# Mutating a minibinder against a Halobacteroidaceae phosphoesterase

Target phosphoesterase, possibly a single domain: MKLAVFSDAHGRNENIKEGLKKLPQVDYLLYAGDGVKDLMECEFLSGFEIIAVKGNRDFNAGYPRERIFKVGRKKILLTHGDNYRIKWGIDQLYYRAQELEANIVIFGHTHIRYAQEEQGILFFNPGSISLPRDGEEGSFGLLELEEDRINYKHYNLS

Starting minibinder: SGFERMRELNEQFDLFLELAGLSEEELYASPEAKRAYKQFLRALFGPDPPAGFDRRRDPREVFEAFAQ

A model of the two together, with the target as the first chain:
């Protein structure tokens, strides 16, 4: 199972289209918020299942703040992260992940790539595809779920 | 830690915008401003952040050196 992971496009959806060209064919696209309504109206989003949440700038978007779902044997928490104060500490998000028995936590909001495993839980932020804050180009992710293995990688647009 | 690096980068981004007098939109609309921000980060952290980060460097002093 292959999962494309994007966040924080902020309406600049051509960047997601360009990012998808750099990935193998995927089974899922996960979107961690900000600009969710504009994205979900794009015609190029076809050929995969889409799971999206709203972010702190997605007023009245009609999307949930978090999604909990399974891909194969892995339980995934998808959230923007703002309601867990992710810019200030990982503790609240980690606590939520433990409560839910999540294997993978996907978040956004910080516009900075992140990948760390903590006590068997992968915490992954694709960064911002449009507005990176680490001085680099826009970024996104690919997760590959095997039977008992999680492979993950960041990509840059350039 | 990886989280500490992410938090620090966010703090420096906000500070850079404040010192430069830019909105986030204005920064991303300017190749020059993006280059200046990248140079600012390199001056603070070096090529291997945050392992190479000098926590005693004053970001305001670093910015002033580049703004001249």
């Amino acid at each position: 199972m292959k999962l494309a992971v994007f966040s924080d496009a902020h309406g600049r959806n051509e960047n997601i289209k360009e990012g998808l060209k750099k990935l193998p064919q995927v089974d899922y696209l996960l979107y961690a918020g900000d600009g969710v309504k504009d994205l979900m109206e794009c015609e190029f989003l076809s050929g995969f299942e889409i799971i999206a949440v709203k972010g702190n700038r997605d007023f009245n978007a009609g999307y949930p703040r978090e999604r909990i779902f399974k891909v194969g044997r892995k339980k995934i928490l998808l959230t923007h992260g703002d309601n867990y104060r992710i810019k200030w500490g990982i503790d609240q998000l980690y606590y939520r992940a433990q409560e839910l028995e999540a294997n993978i936590v996907i978040f956004g909001h910080t516009h900075i790539r992140y990948a760390q495993e903590e006590q068997g839980i992968l915490f992954f932020n694709p960064g911002s595809i449009s507005l990176p804050r680490d001085g680099e180009e826009g970024s996104f992710g690919l997760l590959e779920l095997e039977e008992d293995r999680i492979n993950y990688k960041h990509y840059n647009l350039s | 830690s990886g989280f500490e690096r992410m938090r620090e980068l966010n703090e420096q981004f906000d500070l850079f915008l404040e010192l430069a007098g830019l909105s986030e939109e204005e920064l991303y609309a300017s190749p020059e401003a993006k280059r200046a921000y990248k140079q600012f980060l390199r001056a603070l952290f070096g090529p291997d952040p945050p392992a190479g980060f000098d926590r005693r460097r004053d970001p305001r002093e670093v910015f002033e050196a580049f703004a001249q």

The site consisted mostly of target loops. Binder helix 1 lay against the I86–I90 stretch and a largely hydrophobic patch of F107, T110, I112 and Y114, while helices 2 and 3 met the charged L131–E136 loop. The binder had 68 residues, so higher numbers always denote the target, and lower ones denote the binder unless marked otherwise.

All structures and binding effects here, however plausible, were computed rather than measured. Each mutant was made from and compared with the template, the best design up to that point.

## F to K at position 3, R to S at 7, K to L at 38

F3 rested against I86, W88, G89, I90 and Y114, R7 grazed K87 and W88, and K38 formed a salt bridge with E136. In this variant, predicted binding was far weaker than in the template, which was kept. No reliable pose emerged. Placing a charge in F3's hydrophobic niche and removing the bridge may both have hurt.

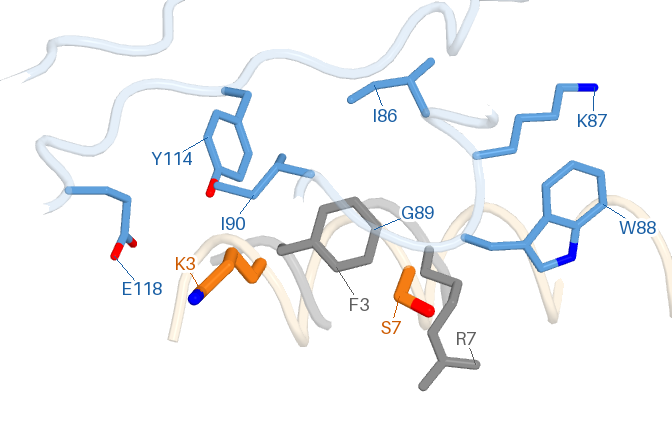
F to K at position 3 and R to S at 7 near target I86–I90 and Y114, with old side chains gray, new ones orange and target residues blue. Dashes in these pictures mark polar contacts in a single prediction; only those that persist from model to model count as bonds in the text.

## M to F at position 6, L to I at 9, E to S at 24

M6 covered the hydrophobic patch, L9 touched I112 and D134, and E24 paired with R133. The predicted binding verdict was unfavorable, and the template stayed. F6 additionally reached I86 and K87, but I9 kept only I112 and S24 made no lasting contact. The lost salt bridge perhaps outweighed the extra packing.

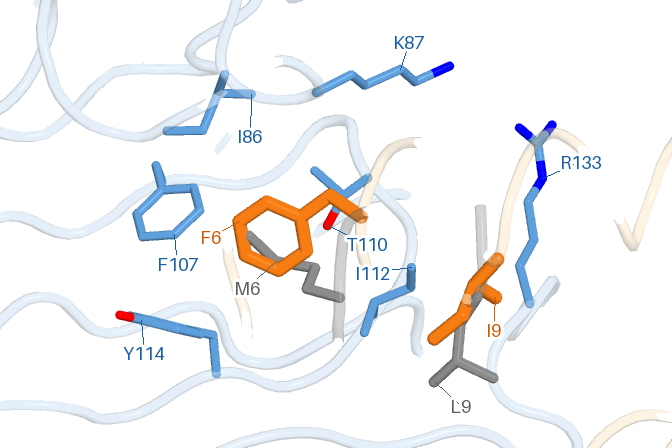
M to F at position 6 and L to I at 9, near target F107, I112 and Y114.

## E to K at position 24, E to L at 25

E24 bridged to R133, while E25 had no steady partner. Following these mutations, the target was predicted to be bound far worse, so both were dropped. L25 stayed unengaged and K24 sat near R133, probably turning attraction into repulsion.

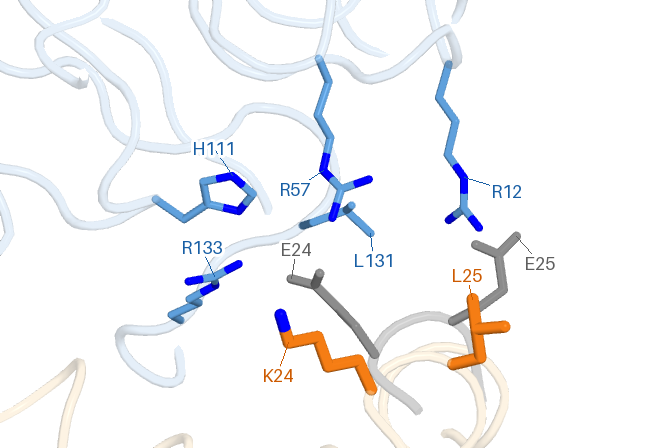
E to K at position 24 and E to L at 25, near target L131 and R133.

## F to L at position 3, N to S at 10, Y to V at 37

F3 filled its niche, N10 hydrogen-bonded to R133 and the T110 backbone, and Y37 to the R133 backbone. In this variant, modelled binding was far weaker, and the template stood. The pose was uncertain, but the shorter side chains may have fallen short of their partners.

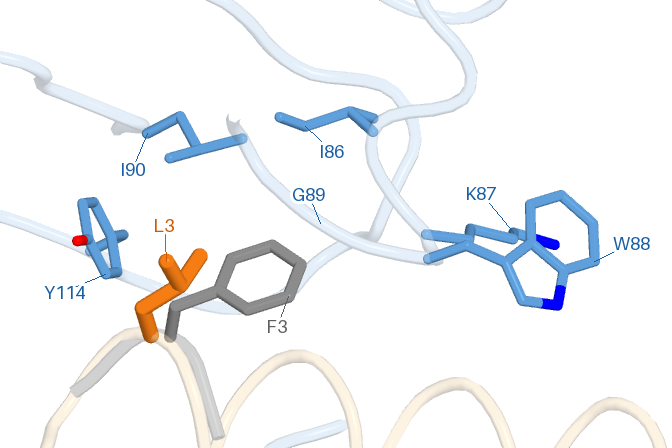
F to L at position 3, beside target I86–I90 and Y114.

## F to L at position 3, L to G at 9

F3 spanned its niche, and L9 touched I112 and D134. Looking at this pair, the computed verdict was neutral, leaving the template in place. L3 retained only I90 and Y114, G9 made scant contact, and Y28 rearranged its hydrogen bonds. The contacts did not explain why thinner packing was tolerated.

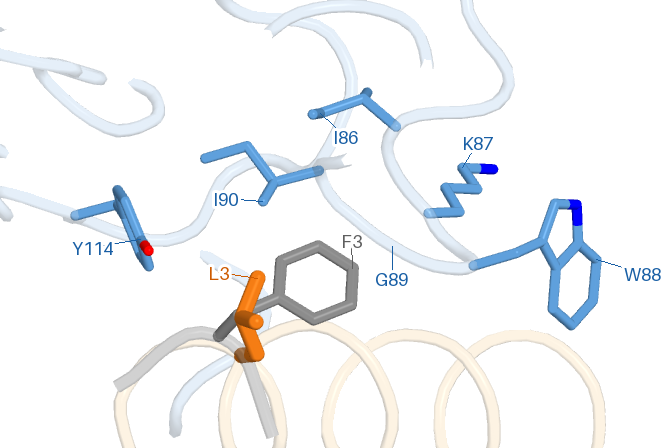
F to L at position 3, with target I86–I90 and Y114.

## R to Y at position 5, F to L at 13, E to I at 25

R5 lay near the like-charged R113, F13 leaned on R133, and E25 was unengaged. Following these mutations, the target was expected to be bound far worse, and none was kept. No dependable pose resulted. Losing the aromatic ring against R133 was one possible cause.

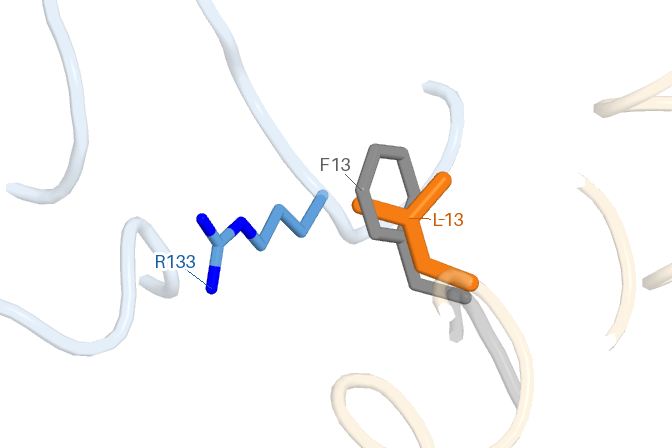
F to L at position 13, beside target R133.

## M to N at position 6, L to F at 9, L to Q at 41

M6 covered the hydrophobic patch, L9 touched I112 and D134, and L41 also met D134. In this variant, predicted binding was far weaker, so the template remained. The binder could not be placed reliably. Polar amides, which are costly to bury, probably substituted poorly at 6 and 41.

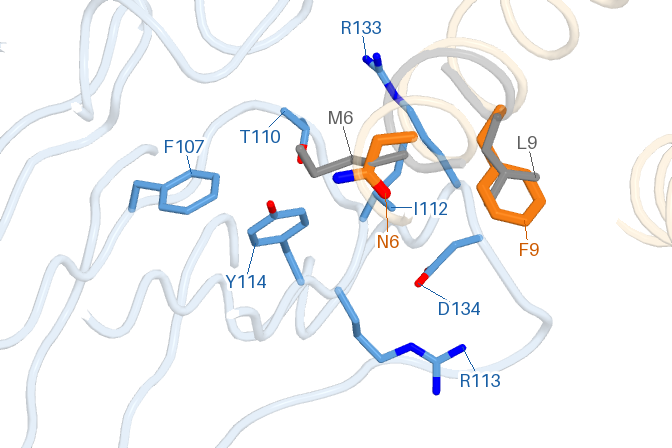
M to N at position 6 and L to F at 9, near target F107, I112 and D134.

## G to A at position 2, P to Y at 50

G2 only brushed Y114 and Q116, and loop residue P50 had no steady contact. Looking at this pair, the predicted verdict was favorable, and the mutant became the template. A2 settled against Y114 and Q116. Y50 packed against I112, R113 and D134, hydrogen-bonding to D134 and the R113 backbone. Either addition could have helped by widening the interface.

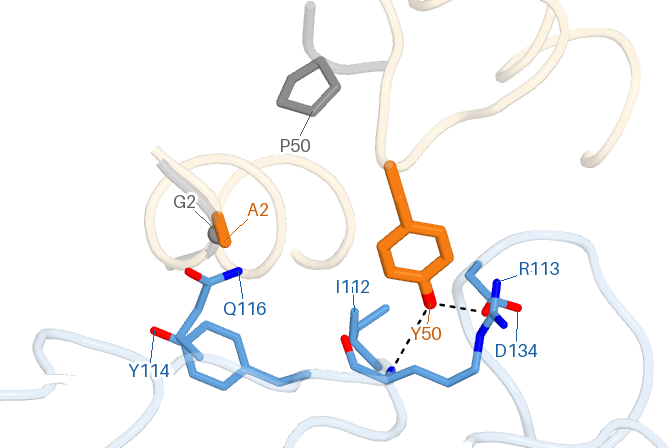
G to A at position 2 and P to Y at 50 near target I112–Y114, Q116 and D134, with the old binder overlaid on the new pose.

## F to Y at position 3, F to W at 13, Y to F at 50

F3 occupied its niche, F13 touched R133, and Y50 hydrogen-bonded to R113 and D134. Following these mutations, the target was predicted to be bound worse, and the template was retained. Y3 gained hydrogen bonds to the I86–G89 backbone, and W13 stayed on R133. F50 kept its packing without the hydrogen bonds. That loss, or tryptophan's bulk, may have been responsible.

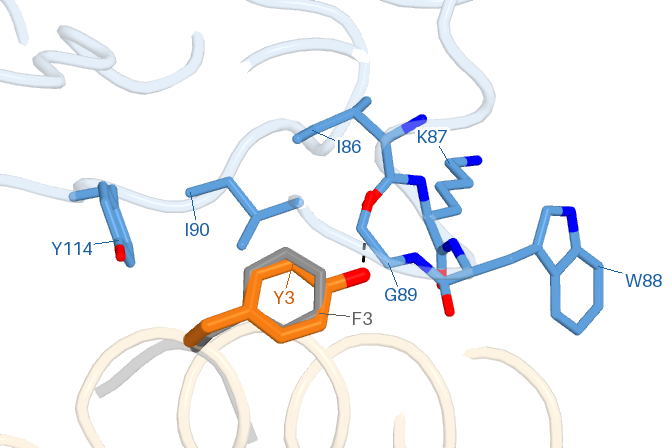
F to Y at position 3, beside target I86–I90 and Y114.

## N to L at position 10, F to W at 13, L to V at 44

N10 hydrogen-bonded to T110 and R133, F13 touched R133, and L44 had no steady partner. In this variant, modelled binding was about as strong as in the template, which stayed. L10 lay against K87, T110 and I112, W13 kept R133, and V44 remained unengaged. Nonpolar packing may have offset the lost hydrogen bonds.

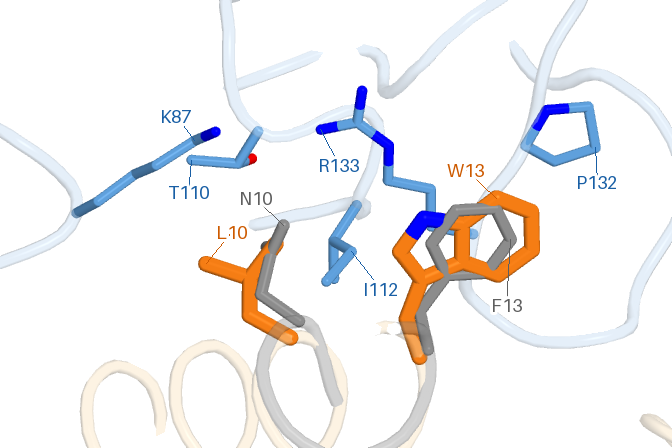
N to L at position 10 and F to W at 13, near target K87, T110, I112 and R133.

## F to Y at position 3, N to L at 10, A to E at 51

F3 held its niche by packing alone, N10 bonded to T110 and R133, and A51 was unengaged. The computed binding verdict was favorable, and all three mutations entered the template. Y3 hydrogen-bonded to the backbone of I86, W88 and G89, and R7 now bonded to that of K87 and W88. L10 met K87, T110 and I112, while E51 found no partner. Tyrosine's hydroxyl plausibly suited the loop's available backbone groups, though its effect was not isolated.

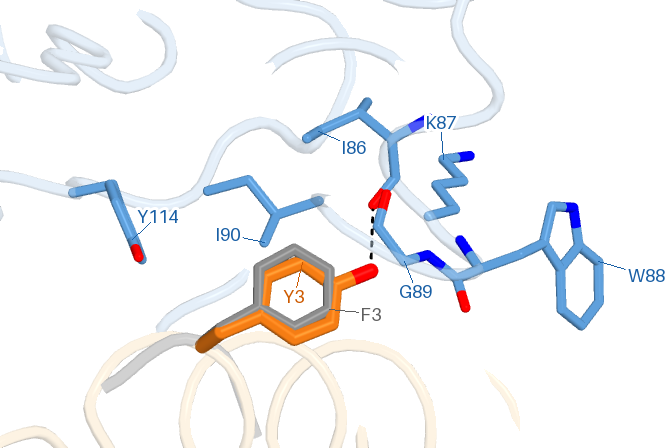
F to Y at position 3, with target I86–I90 and Y114.

## R to Y at position 7, Y to R at 28

R7 bonded to the backbone of K87 and W88, and Y28 to that of L131 and P132. Following these mutations, the target was expected to be bound worse, so neither was kept. Y7 merely grazed K87, while R28 touched L131 and target R12. Lost hydrogen bonds and repulsion between the arginines were likely contributors.

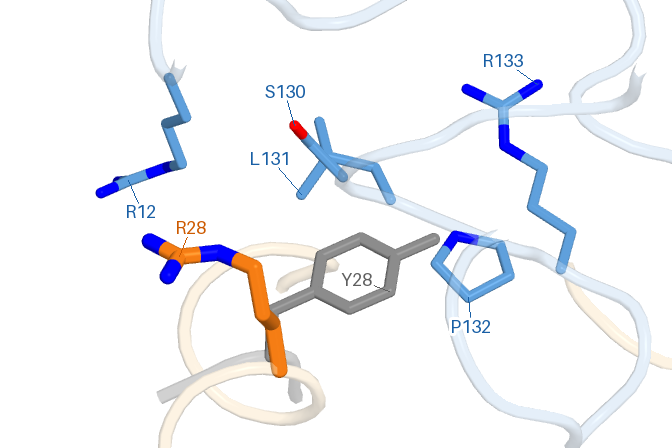
Y to R at position 28, near target R12, L131 and P132.

## E to D at position 24, K to V at 38

E24 paired with R133, and K38 with E136 while touching G135. In this variant, predicted binding was far weaker, and the template stood. There was no trustworthy pose. Valine carries no charge and aspartate has less reach than glutamate, so both bridges may have failed.

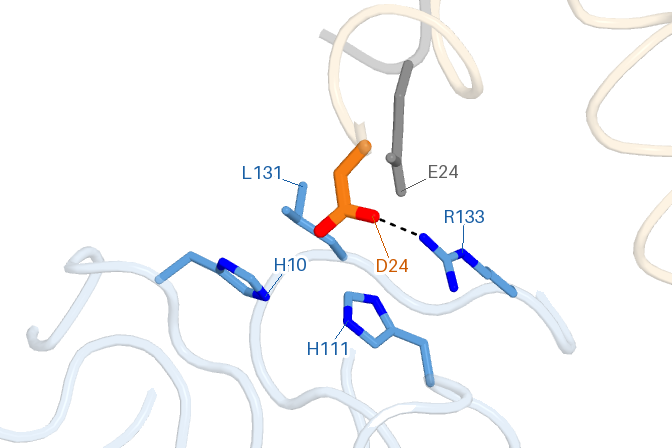
E to D at position 24, near target H111, L131 and R133.

## Y to F at position 3, L to Q at 10

Y3 bonded to the backbone of I86, W88 and G89, and L10 touched K87, T110 and I112. Looking at this pair, the predicted verdict was strongly unfavorable, and both were discarded. F3 still packed but lacked the hydroxyl, and Q10 offered only a hydrogen bond to R133. That apparently could not repay the combined losses.

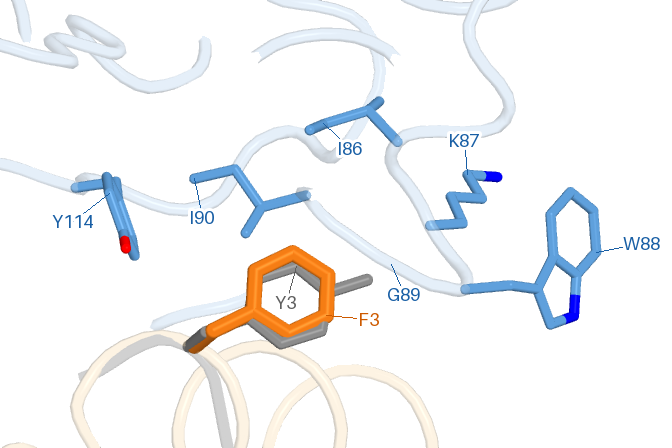
Y to F at position 3, beside target I86–I90 and Y114.

## R to I at position 7, K to R at 38, Y to V at 50

R7 held K87 and W88, K38 met G135 and E136, and Y50 engaged I112, R113 and D134. Following these mutations, the target was predicted to be bound better, making this the template. I7 touched K87 and V50 touched R113 and D134, both without hydrogen bonds. R38 packed against E136 as well as bridging to it, and D48 gained a bridge to R113. Better charge pairing, including one less positive charge beside K87, possibly explained the gain.

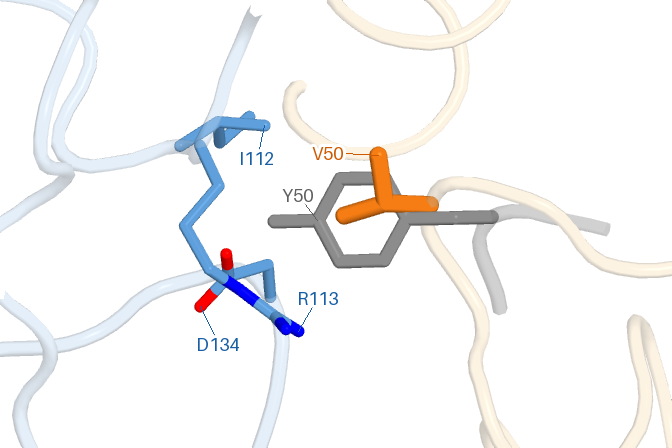
Y to V at position 50, near target I112, R113 and D134.

## L to N at position 10, L to Y at 41, D to Y at 48

L10 touched K87, T110 and I112, L41 met D134, and D48 paired with R113. In this variant, computed binding was far weaker, and the template remained. N10 hydrogen-bonded to K87, T110 and R133, and Y41 to the D134 backbone, but Y48 lost the bridge. The added bonds may not have covered that loss and the cost of burying polar groups.

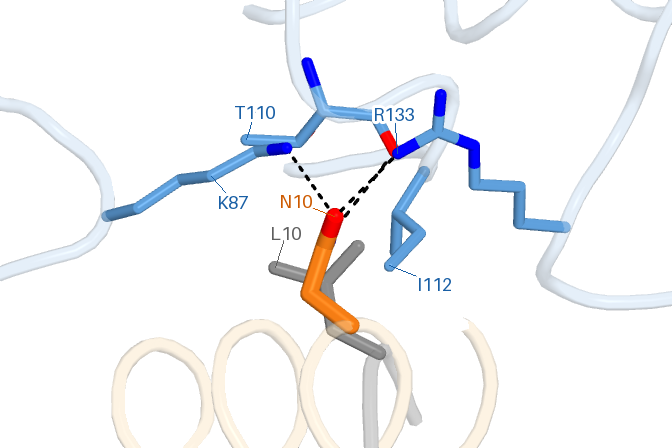
L to N at position 10, near target K87, T110, I112 and R133.

## Y to L at position 3, L to I at 9, Y to F at 37

Y3 bonded to the backbone lining its niche, L9 touched I112, and Y37 bonded to the R133 backbone. The modelled binding verdict was strongly unfavorable, so nothing carried forward. L3 still met G89, I90 and Y114, I9 added D134, and F37 lay on R133 and G135. Losing both tyrosines' hydrogen bonds seemed the likeliest cause.

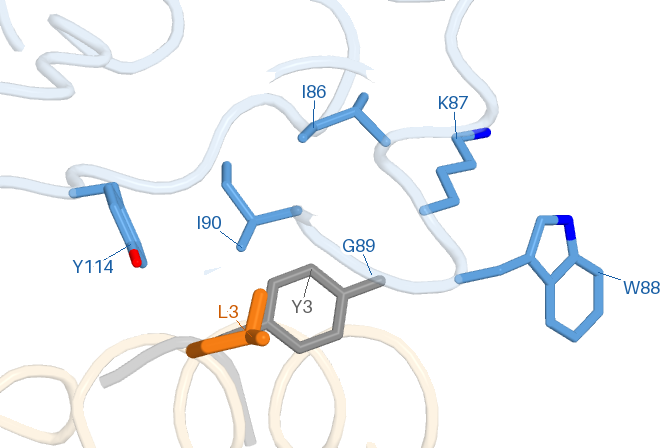
Y to L at position 3, beside target I86–I90 and Y114.

## Y to F at position 3, K to R at 34, R to Y at 38

Y3 bonded to I86, W88 and G89, K34 skimmed E136, and R38 bridged to it. Following these mutations, the target was predicted to be bound about as well as by the template, which was kept. F3 and Y38 made only packing contacts, but R34 bonded to the E136 backbone and R35 took over the salt bridge, perhaps compensating.

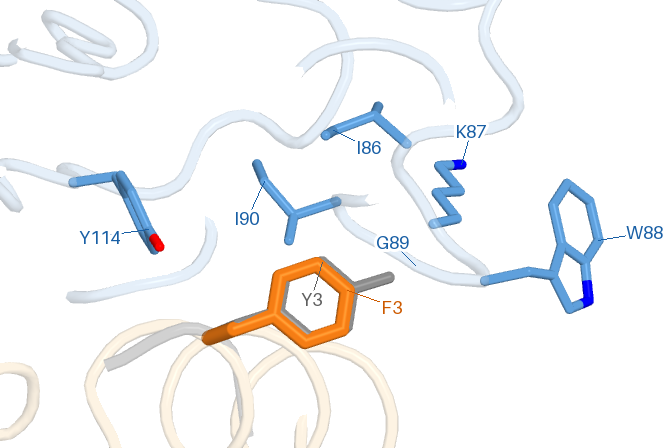
Y to F at position 3, with target I86–I90 and Y114.

## Y to F at position 3, L to Q at 10, V to P at 50

Y3 bonded within its niche, L10 touched K87, T110 and I112, and V50 met R113 and D134. In this variant, predicted binding was far weaker, and the template stayed. F3 lost the hydrogen bonds, Q10 left T110 and I112 for R133, P50 disengaged, and the D48 bridge disappeared. Since F3 had been tolerated elsewhere, Q10 and P50 were the stronger suspects.

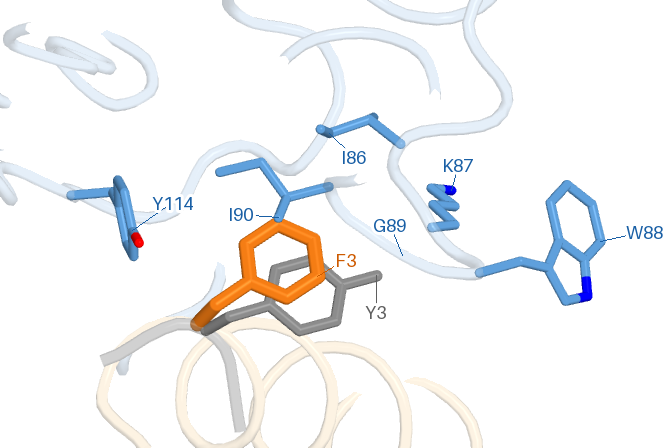
Y to F at position 3, near target I86–I90 and Y114.

## The final design and what the target favored

Best design overall: SAYERMIELLEQFDLFLELAGLSEEELYASPEAKRAYRQFLRALFGPDPVEGFDRRRDPREVFEAFAQ

It carried A2, Y3, I7, L10, R38, V50 and E51. Its interface was confidently modelled, and it was predicted to bind far better than the start.

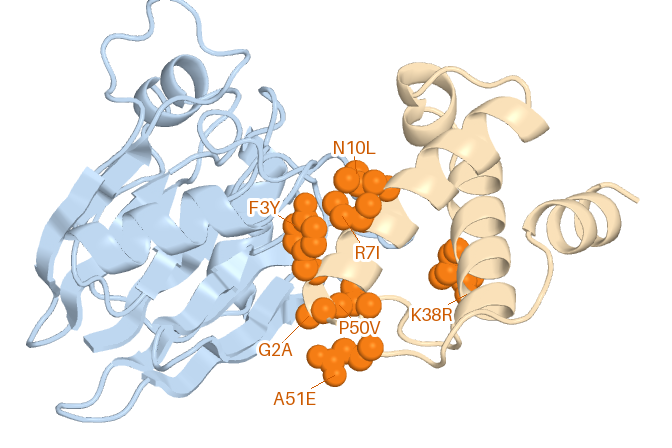
The final complex, with the target pale blue, the binder pale orange and side chains differing from the start as orange spheres.

Because mutations came in groups, preferences at single positions remained inferences. On helix 1, the predictions favored nonpolar side chains: A2 against Y114 and Q116, M6 and L10 over the hydrophobic patch, and I7 beside K87. Tyrosine suited positions 3, 28 and 37, where it could both pack and hydrogen-bond to the target's loop backbone, although position 3 sometimes tolerated phenylalanine or leucine.

Around this core, the predictions favored complementary charges: E24 for R133, D48 for R113, and a basic residue on helix 3 for E136. An aromatic ring at 13 and nonpolar contacts from 41 and 50 completed the interface. They disfavored designs with positive charge at 3, 24 or 28, asparagine at 6, a polar amide replacing L10, or a salt bridge removed without a substitute. Extra hydrogen bonds alone did not ensure better predicted binding.